# Mutating a minibinder against a nuclear transport factor 2 family protein

The target is a nuclear transport factor 2 family protein from Rheinheimera.

Target sequence: MISLNPTIASYWHAFNRHDTEALLSCFDPEAVLLYQNQIWVGCADIQRWQHQHQQQLQLVGAAEQAGQTLVQAKAGQQVWCYMFALQDGKISRLIVEPGVAA

Starting binder sequence: MSESESFELLVLILDLIFDIRVYIRRHIPEGEKYLQKIREILRELRNFPDSSPEEKKEVIEKLKELRSNVSAELPHDEEIEELFDRLIELIENL

Predicted structure:
Amino acid sequence: MISLNPTIASYWHAFNRHDTEALLSCFDPEAVLLYQNQIWVGCADIQRWQHQHQQQLQLVGAAEQAGQTLVQAKAGQQVWCYMFALQDGKISRLIVEPGVAA
Amino acid sequence: MSESESFELLVLILDLIFDIRVYIRRHIPEGEKYLQKIREILRELRNFPDSSPEEKKEVIEKLKELRSNVSAELPHDEEIEELFDRLIELIENL
Repeated sequence: MISLNPTIASYWHAFNRHDTEALLSCFDPEAVLLYQNQIWVGCADIQRWQHQHQQQLQLVGAAEQAGQTLVQAKAGQQVWCYMFALQDGKISRLIVEPGVAA
Repeated sequence: MSESESFELLVLILDLIFDIRVYIRRHIPEGEKYLQKIREILRELRNFPDSSPEEKKEVIEKLKELRSNVSAELPHDEEIEELFDRLIELIENL
């Protein structure tokens, strides 16, 4: 069982249920998402991003590094690396890129 | 420039933008106009790897104008000026 910050745990629950309202509530209104090389700014952008990326992700692992929470998740054979930064209990920045499978 | 190098620069740029936003909120009571300009700049960065040299120069000029306006609010503040100078340098390398 992976232990996560409550906000990050809520993010994953909302993401995998495709619950847009719950997902957006995890983010600061001014949050920035870097998805690979694409920047998404604020809740309206993040909502559009979520609608384009509706898939089931299985959590593989999590770690704390340099004040961020790093989460690995997979969809089939593809591993994704998520780097969460929080401000006042909300996601202020989220960085997502493909990981390398071992 | 490779996608990996571009990604690393974008991460550093976002970290600096975050720091500047926090600094403005903390030190400039009526700083919302500067935060709005930062949001505009962030949206212009969405397609920056594909931007023309003229579009990149325009973003840099907007940042220099913002730096000047913020410095007028915070005279001789070396910390905020260093953050802006570092940010501009990184964007010049995109």

All structures and outcomes here are computed predictions, not experimental measurements.

## Round 1: Asp15Trp and Arg21Tyr

The starting binder is our first template. On its first helix, Asp15 forms a salt bridge with target Arg93, and Arg21 hydrogen-bonds to the backbone of target Glu30. Would Asp15Trp with Arg21Tyr make it better?

Probably not; it looks far worse. The variant cannot be placed reliably on the target. Bulky aromatics may suit these polar sites poorly, though either mutation could be responsible.

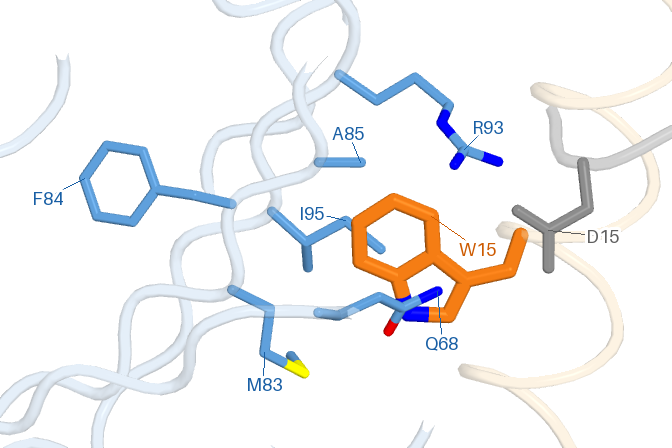
Asp15Trp, with the old side chain gray, the new one orange, and target residues including Met83, Arg93 and Ile95 blue. Only one of the repeated predictions is pictured each time, with dashes for its possible hydrogen bonds; the text counts only contacts that most of the models share.

## Round 2: Phe7Gln and Arg46Val

Binder Phe7 rests against target Leu34, Gln36, Ile95 and Glu97. Arg46, on the second helix, pairs with target Asp45 near the like-charged Arg48. How would Phe7Gln and Arg46Val affect binding?

Very negatively, most likely. No dependable complex emerges. Giving up both an aromatic contact and a salt bridge plausibly costs too much.

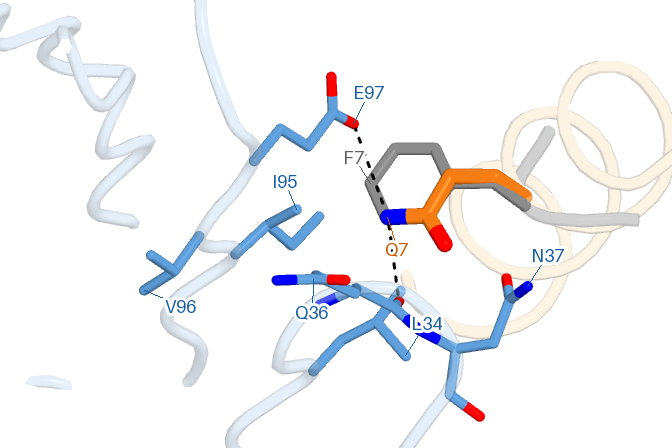
Phe7Gln near target Leu34, Ile95 and Glu97.

## Round 3: Asp15Gln and Arg21Tyr

What follows if Asp15Gln neutralises the partner of target Arg93, while Arg21Tyr again replaces the donor to target Glu30's backbone?

Greatly reduced binding is predicted, with no trustworthy placement. Tryptophan's bulk is therefore not needed for such a loss. Suspicion falls on the shared Arg21Tyr, but it is never tested alone.

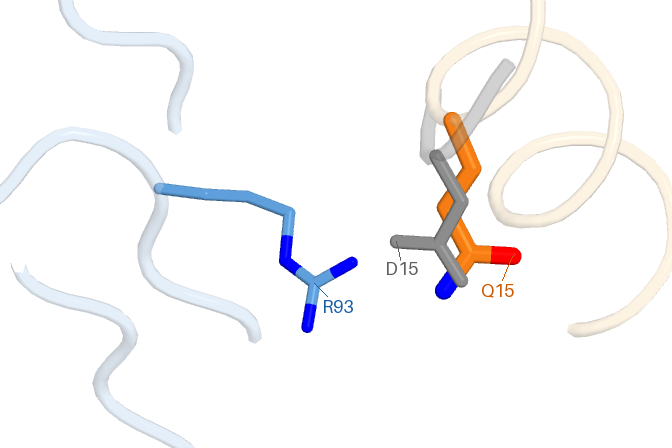
Asp15Gln beside target Arg93, with the variant overlaid on the template's pose.

## Round 4: Asp15Glu

Asp15Glu keeps the charge that pairs with target Arg93 and lengthens the side chain by one carbon. Would that improve the binder?

Probably, yes, and it becomes the template. Glu15 only grazes Arg93, but binder Glu3 gains a backbone hydrogen bond with target Asn37, and Phe7 reaches target Val96 and Pro98. The helix may settle better without the short salt bridge; glutamate also favors helices more than aspartate does.

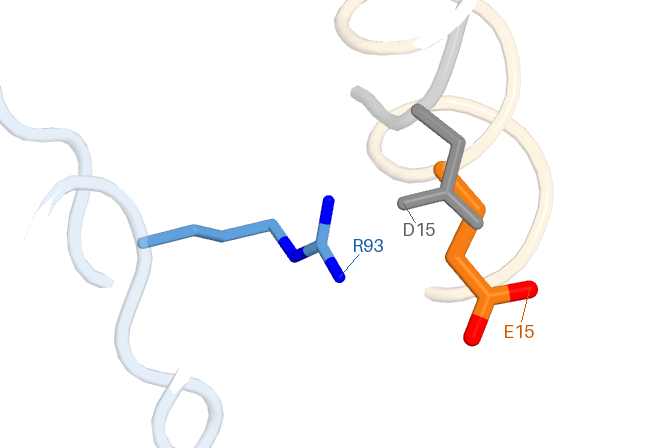
Asp15Glu beside target Arg93.

## Round 5: Phe18Thr and Arg25Lys

Further along the first helix, Phe18 lies against target Val32, Ser92 and Arg93, while Arg25 has no lasting partner. What impact would Phe18Thr and Arg25Lys have?

A positive one, most likely, and both enter the template. Thr18 touches and hydrogen-bonds to Arg93, Glu15 now leans on that arginine too, and binder Leu14 reaches target Ile39. Lys25 stays unengaged, so the small polar threonine is the likelier cause, although it is not isolated.

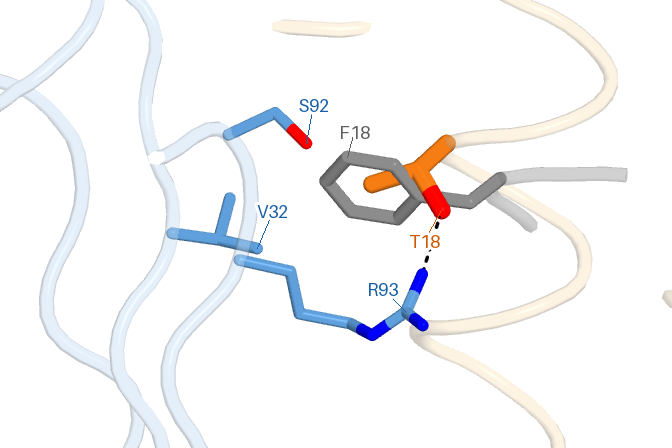
Phe18Thr with target Val32, Ser92 and Arg93.

## Round 6: Val22His

Binder Val22 just brushes Gln87 on a target strand. What does Val22His mean for binding?

Essentially unaltered binding is predicted, so the template stays. His22 meets Gln87 and hydrogen-bonds to it, but such a bond may merely replace one with water.

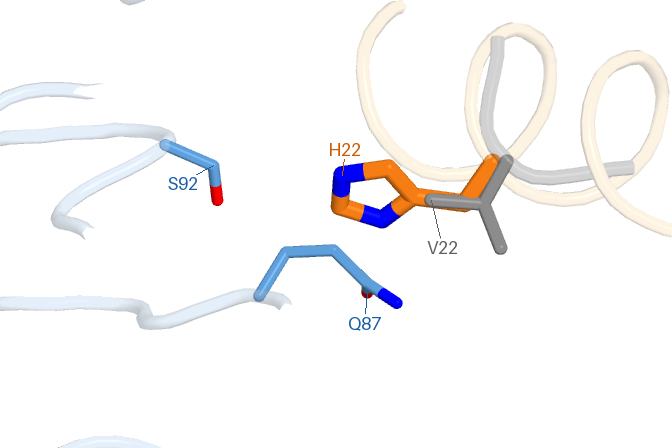
Val22His near target Gln87 and Ser92.

## Round 7: Glu3Tyr and Glu15Asp

Binder Glu3 has its backbone hydrogen bond with target Asn37, and Glu15 rests on target Arg93. Would Glu3Tyr with Glu15Asp help?

Probably not; it looks far worse. Tyr3 touches Asn37 without that bond. Asp15 recovers its salt bridge, but Thr18 loses its hydrogen bond to Arg93, Phe7 leaves Asn37 and Leu14 leaves target Ile39. Binder Glu32 also nears the like-charged target Glu30. This fits round 4's preference for glutamate, though Tyr3 may contribute.

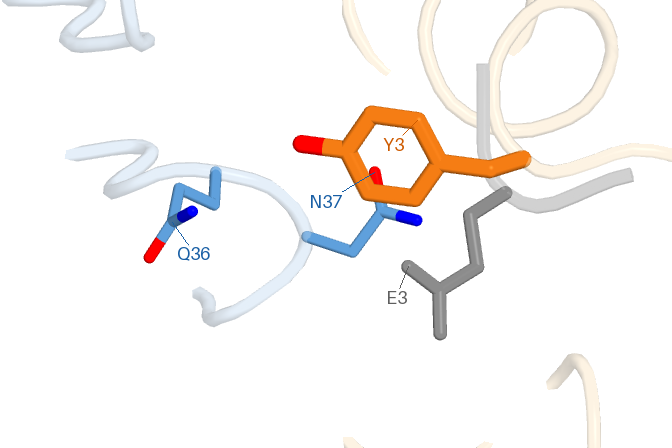
Glu3Tyr near target Gln36 and Asn37.

## Round 8: Arg26Lys

Arg26, on the first helix, has no persistent contact with the target. How much would Arg26Lys matter?

Very little, most likely, and it is not kept. Lys26 retains the charge and likewise finds no partner. Binder Glu15 and Thr18 lose some contact with target Arg93, at no evident cost.

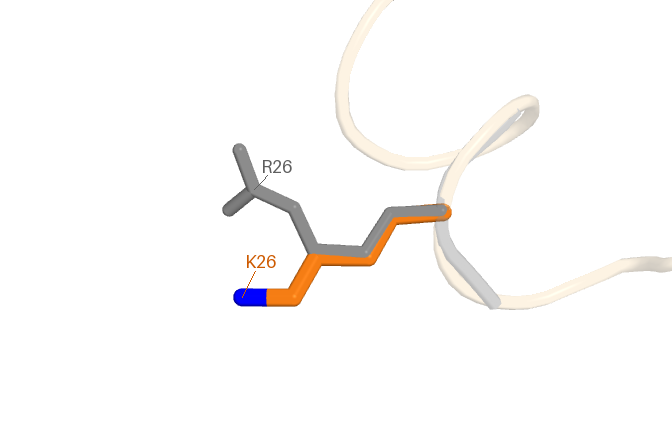
Arg26Lys, with no target residue near enough to draw.

## Round 9: Glu15Gln and Leu42Met

Glu15 sits against target Arg93, and Leu42, on the second helix, covers target Val32 and Val41. What is the consequence of Glu15Gln with Leu42Met?

Reduced binding is predicted. Gln15 still touches Arg93, but without a complementary charge. Met42 keeps Val41 and loses Val32, while binder Arg46 slips off Val41. A new hydrogen bond from Arg21 to target Ser92's backbone apparently cannot compensate. Either mutation might explain the decline.

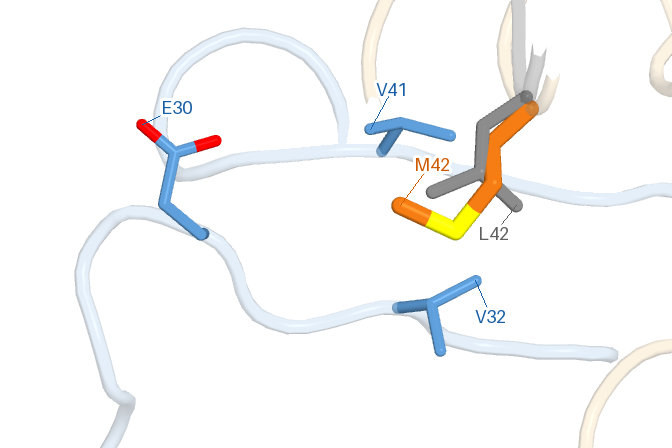
Leu42Met with target Glu30, Val32 and Val41.

## Round 10: Leu14Phe and Lys25Glu

Binder Leu14 nestles among target Val32, Leu34 and Ile39, whereas Lys25 has no steady partner. Would Leu14Phe and Lys25Glu make a better binder?

Probably not; the pair looks far worse and yields no convincing complex. A rigid ring may crowd the patch that leucine fits, though the charge reversal at position 25 cannot be excluded.

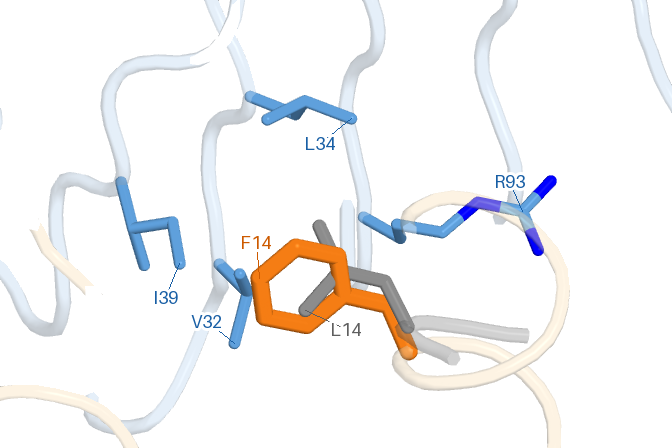
Leu14Phe among target Val32, Leu34, Ile39 and Arg93.

## Round 11: Val11Ala and Arg43Tyr

Val11, on the first helix, touches target Ile95, and Arg43, on the second, skims target Val41. How would you judge Val11Ala with Arg43Tyr?

Positive, most likely, and both join the template. Ala11 still meets Ile95, and Tyr43 lies against Val41. Binder Arg21 gains a hydrogen bond to target Ser92's backbone, while Phe7 leaves target Asn37. Alanine favors helices and tyrosine offers valine a broad face, so either could be helping.

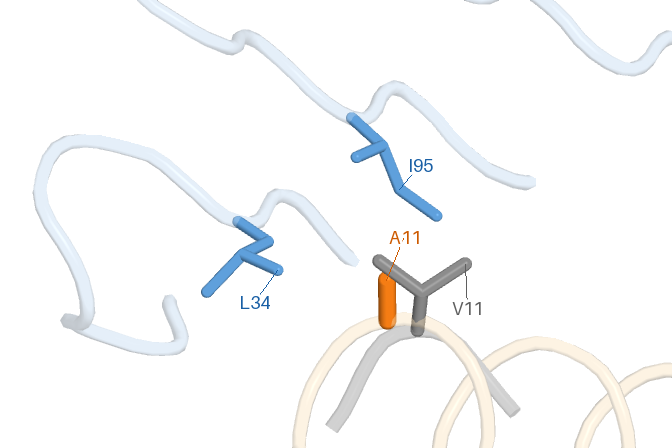
Val11Ala near target Leu34 and Ile95.

## Round 12: Leu45Lys

Leu45, on the second helix, has only glancing contact with target Ile39. What would Leu45Lys do to binding?

Sharply reduced binding is predicted, with no reliable placement. So faint a contact hardly explains this. Leucine may support the binder's own fold, or a charge may be unwelcome beside Ile39.

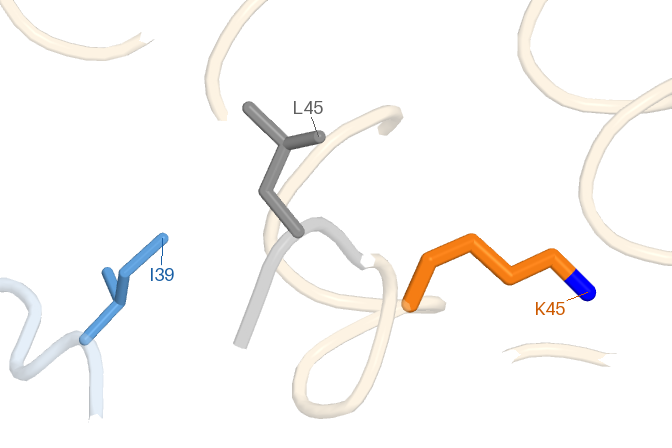
Leu45Lys near target Ile39, with the variant overlaid on the template's pose.

## Round 13: Leu14Lys

Binder Leu14 still contacts target Val32, Leu34 and Ile39. Would Leu14Lys be an improvement?

Probably not; it looks far worse, and the complex becomes uncertain. Burying a charge among hydrophobic side chains is presumably costly. Together with round 10, this suggests a site that needs both nonpolar character and the right shape.

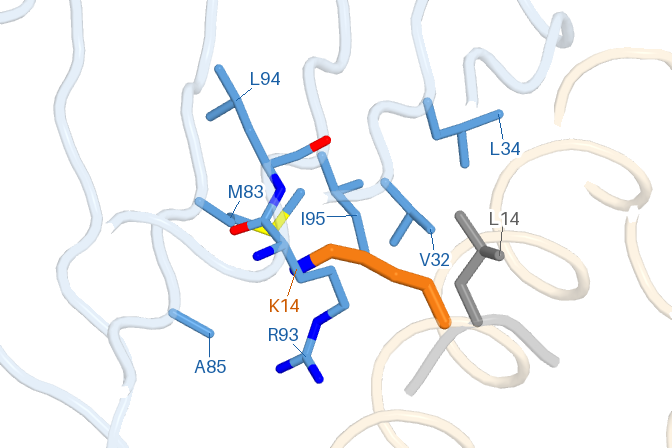
Leu14Lys, overlaid on the template's pose, near target Val32, Leu34 and Ile95.

## Round 14: Ser4Arg and Arg46Lys

Binder Ser4 has no regular partner. Arg46 touches target Ile39 and Val41, makes a backbone hydrogen bond with Gln38, and pairs with Asp45 near Arg48. What impact would Ser4Arg and Arg46Lys have?

Negligible, most likely, so neither is kept. Arg4 gains a salt bridge with target Glu97. Lys46 preserves arginine's contacts except the Gln38 bond, and Arg21 loses its bond to target Ser92. These changes may cancel, or each may matter little.

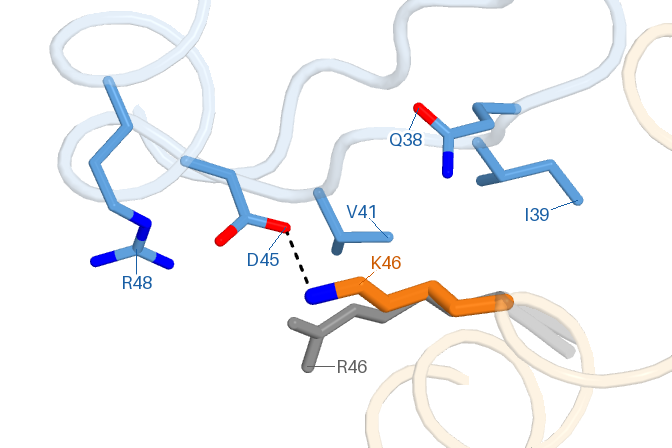
Arg46Lys with target Gln38, Ile39, Val41, Asp45 and Arg48.

## Round 15: Val22Gly

Binder Val22 now rests on target Gln87. What happens when Val22Gly removes its side chain?

Binding is predicted to stay about the same, and the template stands. Gly22 scarcely reaches Gln87. Since histidine also makes little difference, this contact seems dispensable.

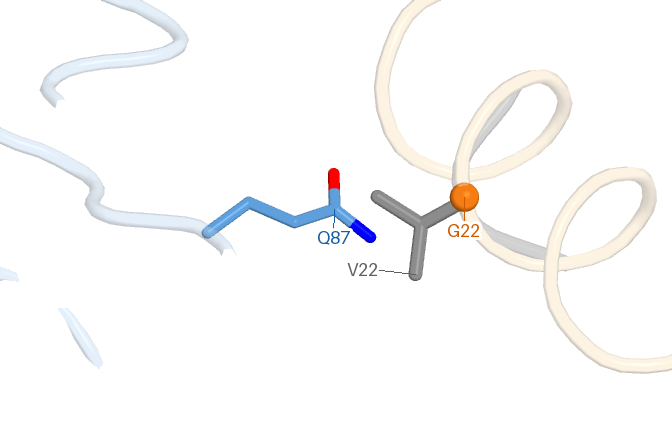
Val22Gly beside target Gln87.

## Round 16: Arg46Lys

Binder Arg46 spans target Gln38, Ile39, Val41 and Asp45. Would Arg46Lys alone make the binder better?

Probably not; it looks unchanged, so arginine stays. The hydrogen bonds to target Gln38 and Ser92 vanish again, while the Asp45 salt bridge and nonpolar contacts survive. A long, positive side chain seems sufficient, which also implies that Ser4Arg adds little in round 14.

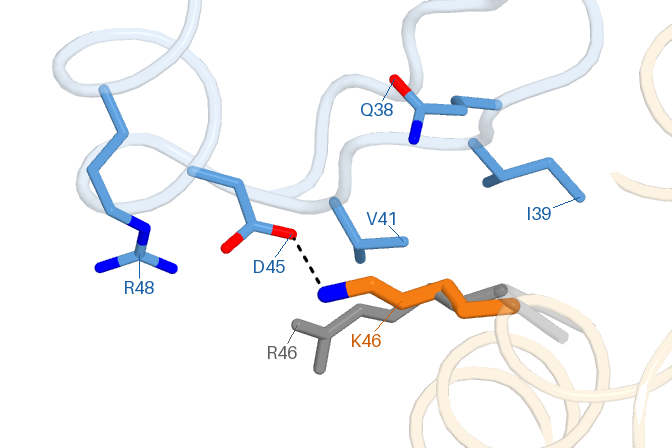
Arg46Lys near target Ile39, Val41 and Asp45.

## Round 17: Phe7Ile and Thr18Ile

Binder Phe7 lies across target Leu34, Ile95, Val96 and Glu97, and Thr18 hydrogen-bonds to target Arg93. How would Phe7Ile and Thr18Ile affect binding?

Very negatively, most likely. Ile7 contacts target Gln36 and Asn37 instead, and Ile18 touches Val32 and Arg93 but has no hydroxyl to offer. Binder Glu3, Glu15 and Arg21 also lose their contacts with target Asn37, Arg93 and Ser92, respectively. The first helix probably shifts, through either mutation or both.

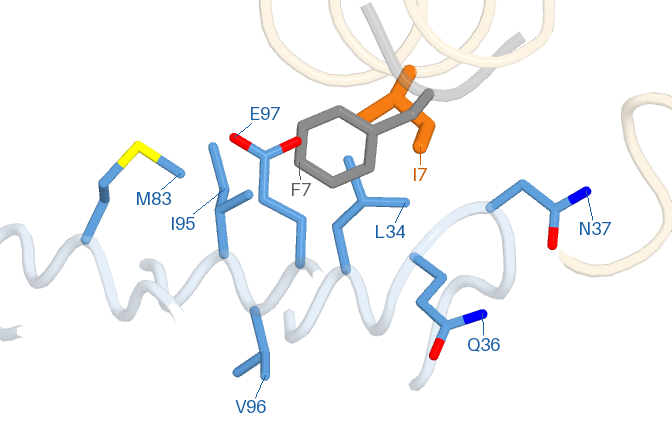
Phe7Ile among target Leu34, Gln36, Asn37, Ile95 and Glu97.

## What this target wants from a binder

The best design is the round 11 template, carrying Val11Ala, Asp15Glu, Phe18Thr, Arg25Lys and Arg43Tyr. It is predicted to bind far better than the starting design, with a confidently modelled interface.

Final binder sequence: MSESESFELLALILELITDIRVYIKRHIPEGEKYLQKIREILYELRNFPDSSPEEKKEVIEKLKELRSNVSAELPHDEEIEELFDRLIELIENL

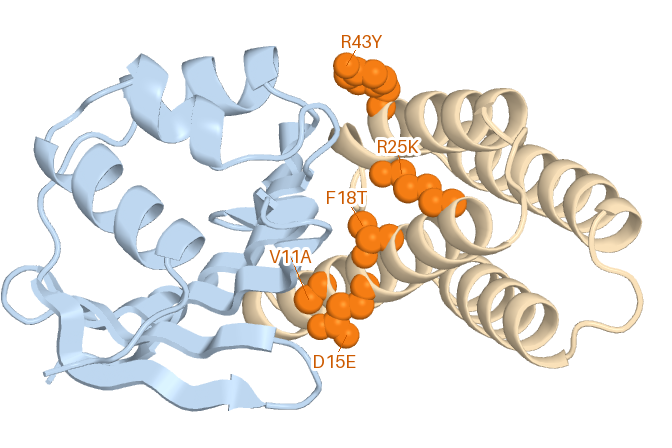
The final complex, with the target pale blue, the binder pale orange, and side chains differing from the start as orange spheres.

The predictions favor nonpolar cover for the target's strands. Binder Phe7, Leu10, Ala11 and Leu14 meet the surface around target Val32, Leu34, Ile39 and Ile95, while Leu42 and Tyr43 cover target Val41. An aromatic at position 7 and leucine at 14 seem especially worth keeping.

Around this core, they favor glutamate at binder position 15 and threonine at 18, both facing target Arg93. Binder Arg21 and Arg39 engage target Glu30, and either arginine or lysine at 46 serves target Asp45. Positions 4, 22 and 26 appear indifferent to the changes tried.

The clearest things to avoid are lysine at 14 or 45 and aspartate at 15. Replacing Phe7, Arg21 or Leu42, or enlarging Leu14, also looks risky, though that evidence comes from paired mutations. An extra salt bridge or hydrogen bond does not by itself promise better predicted binding.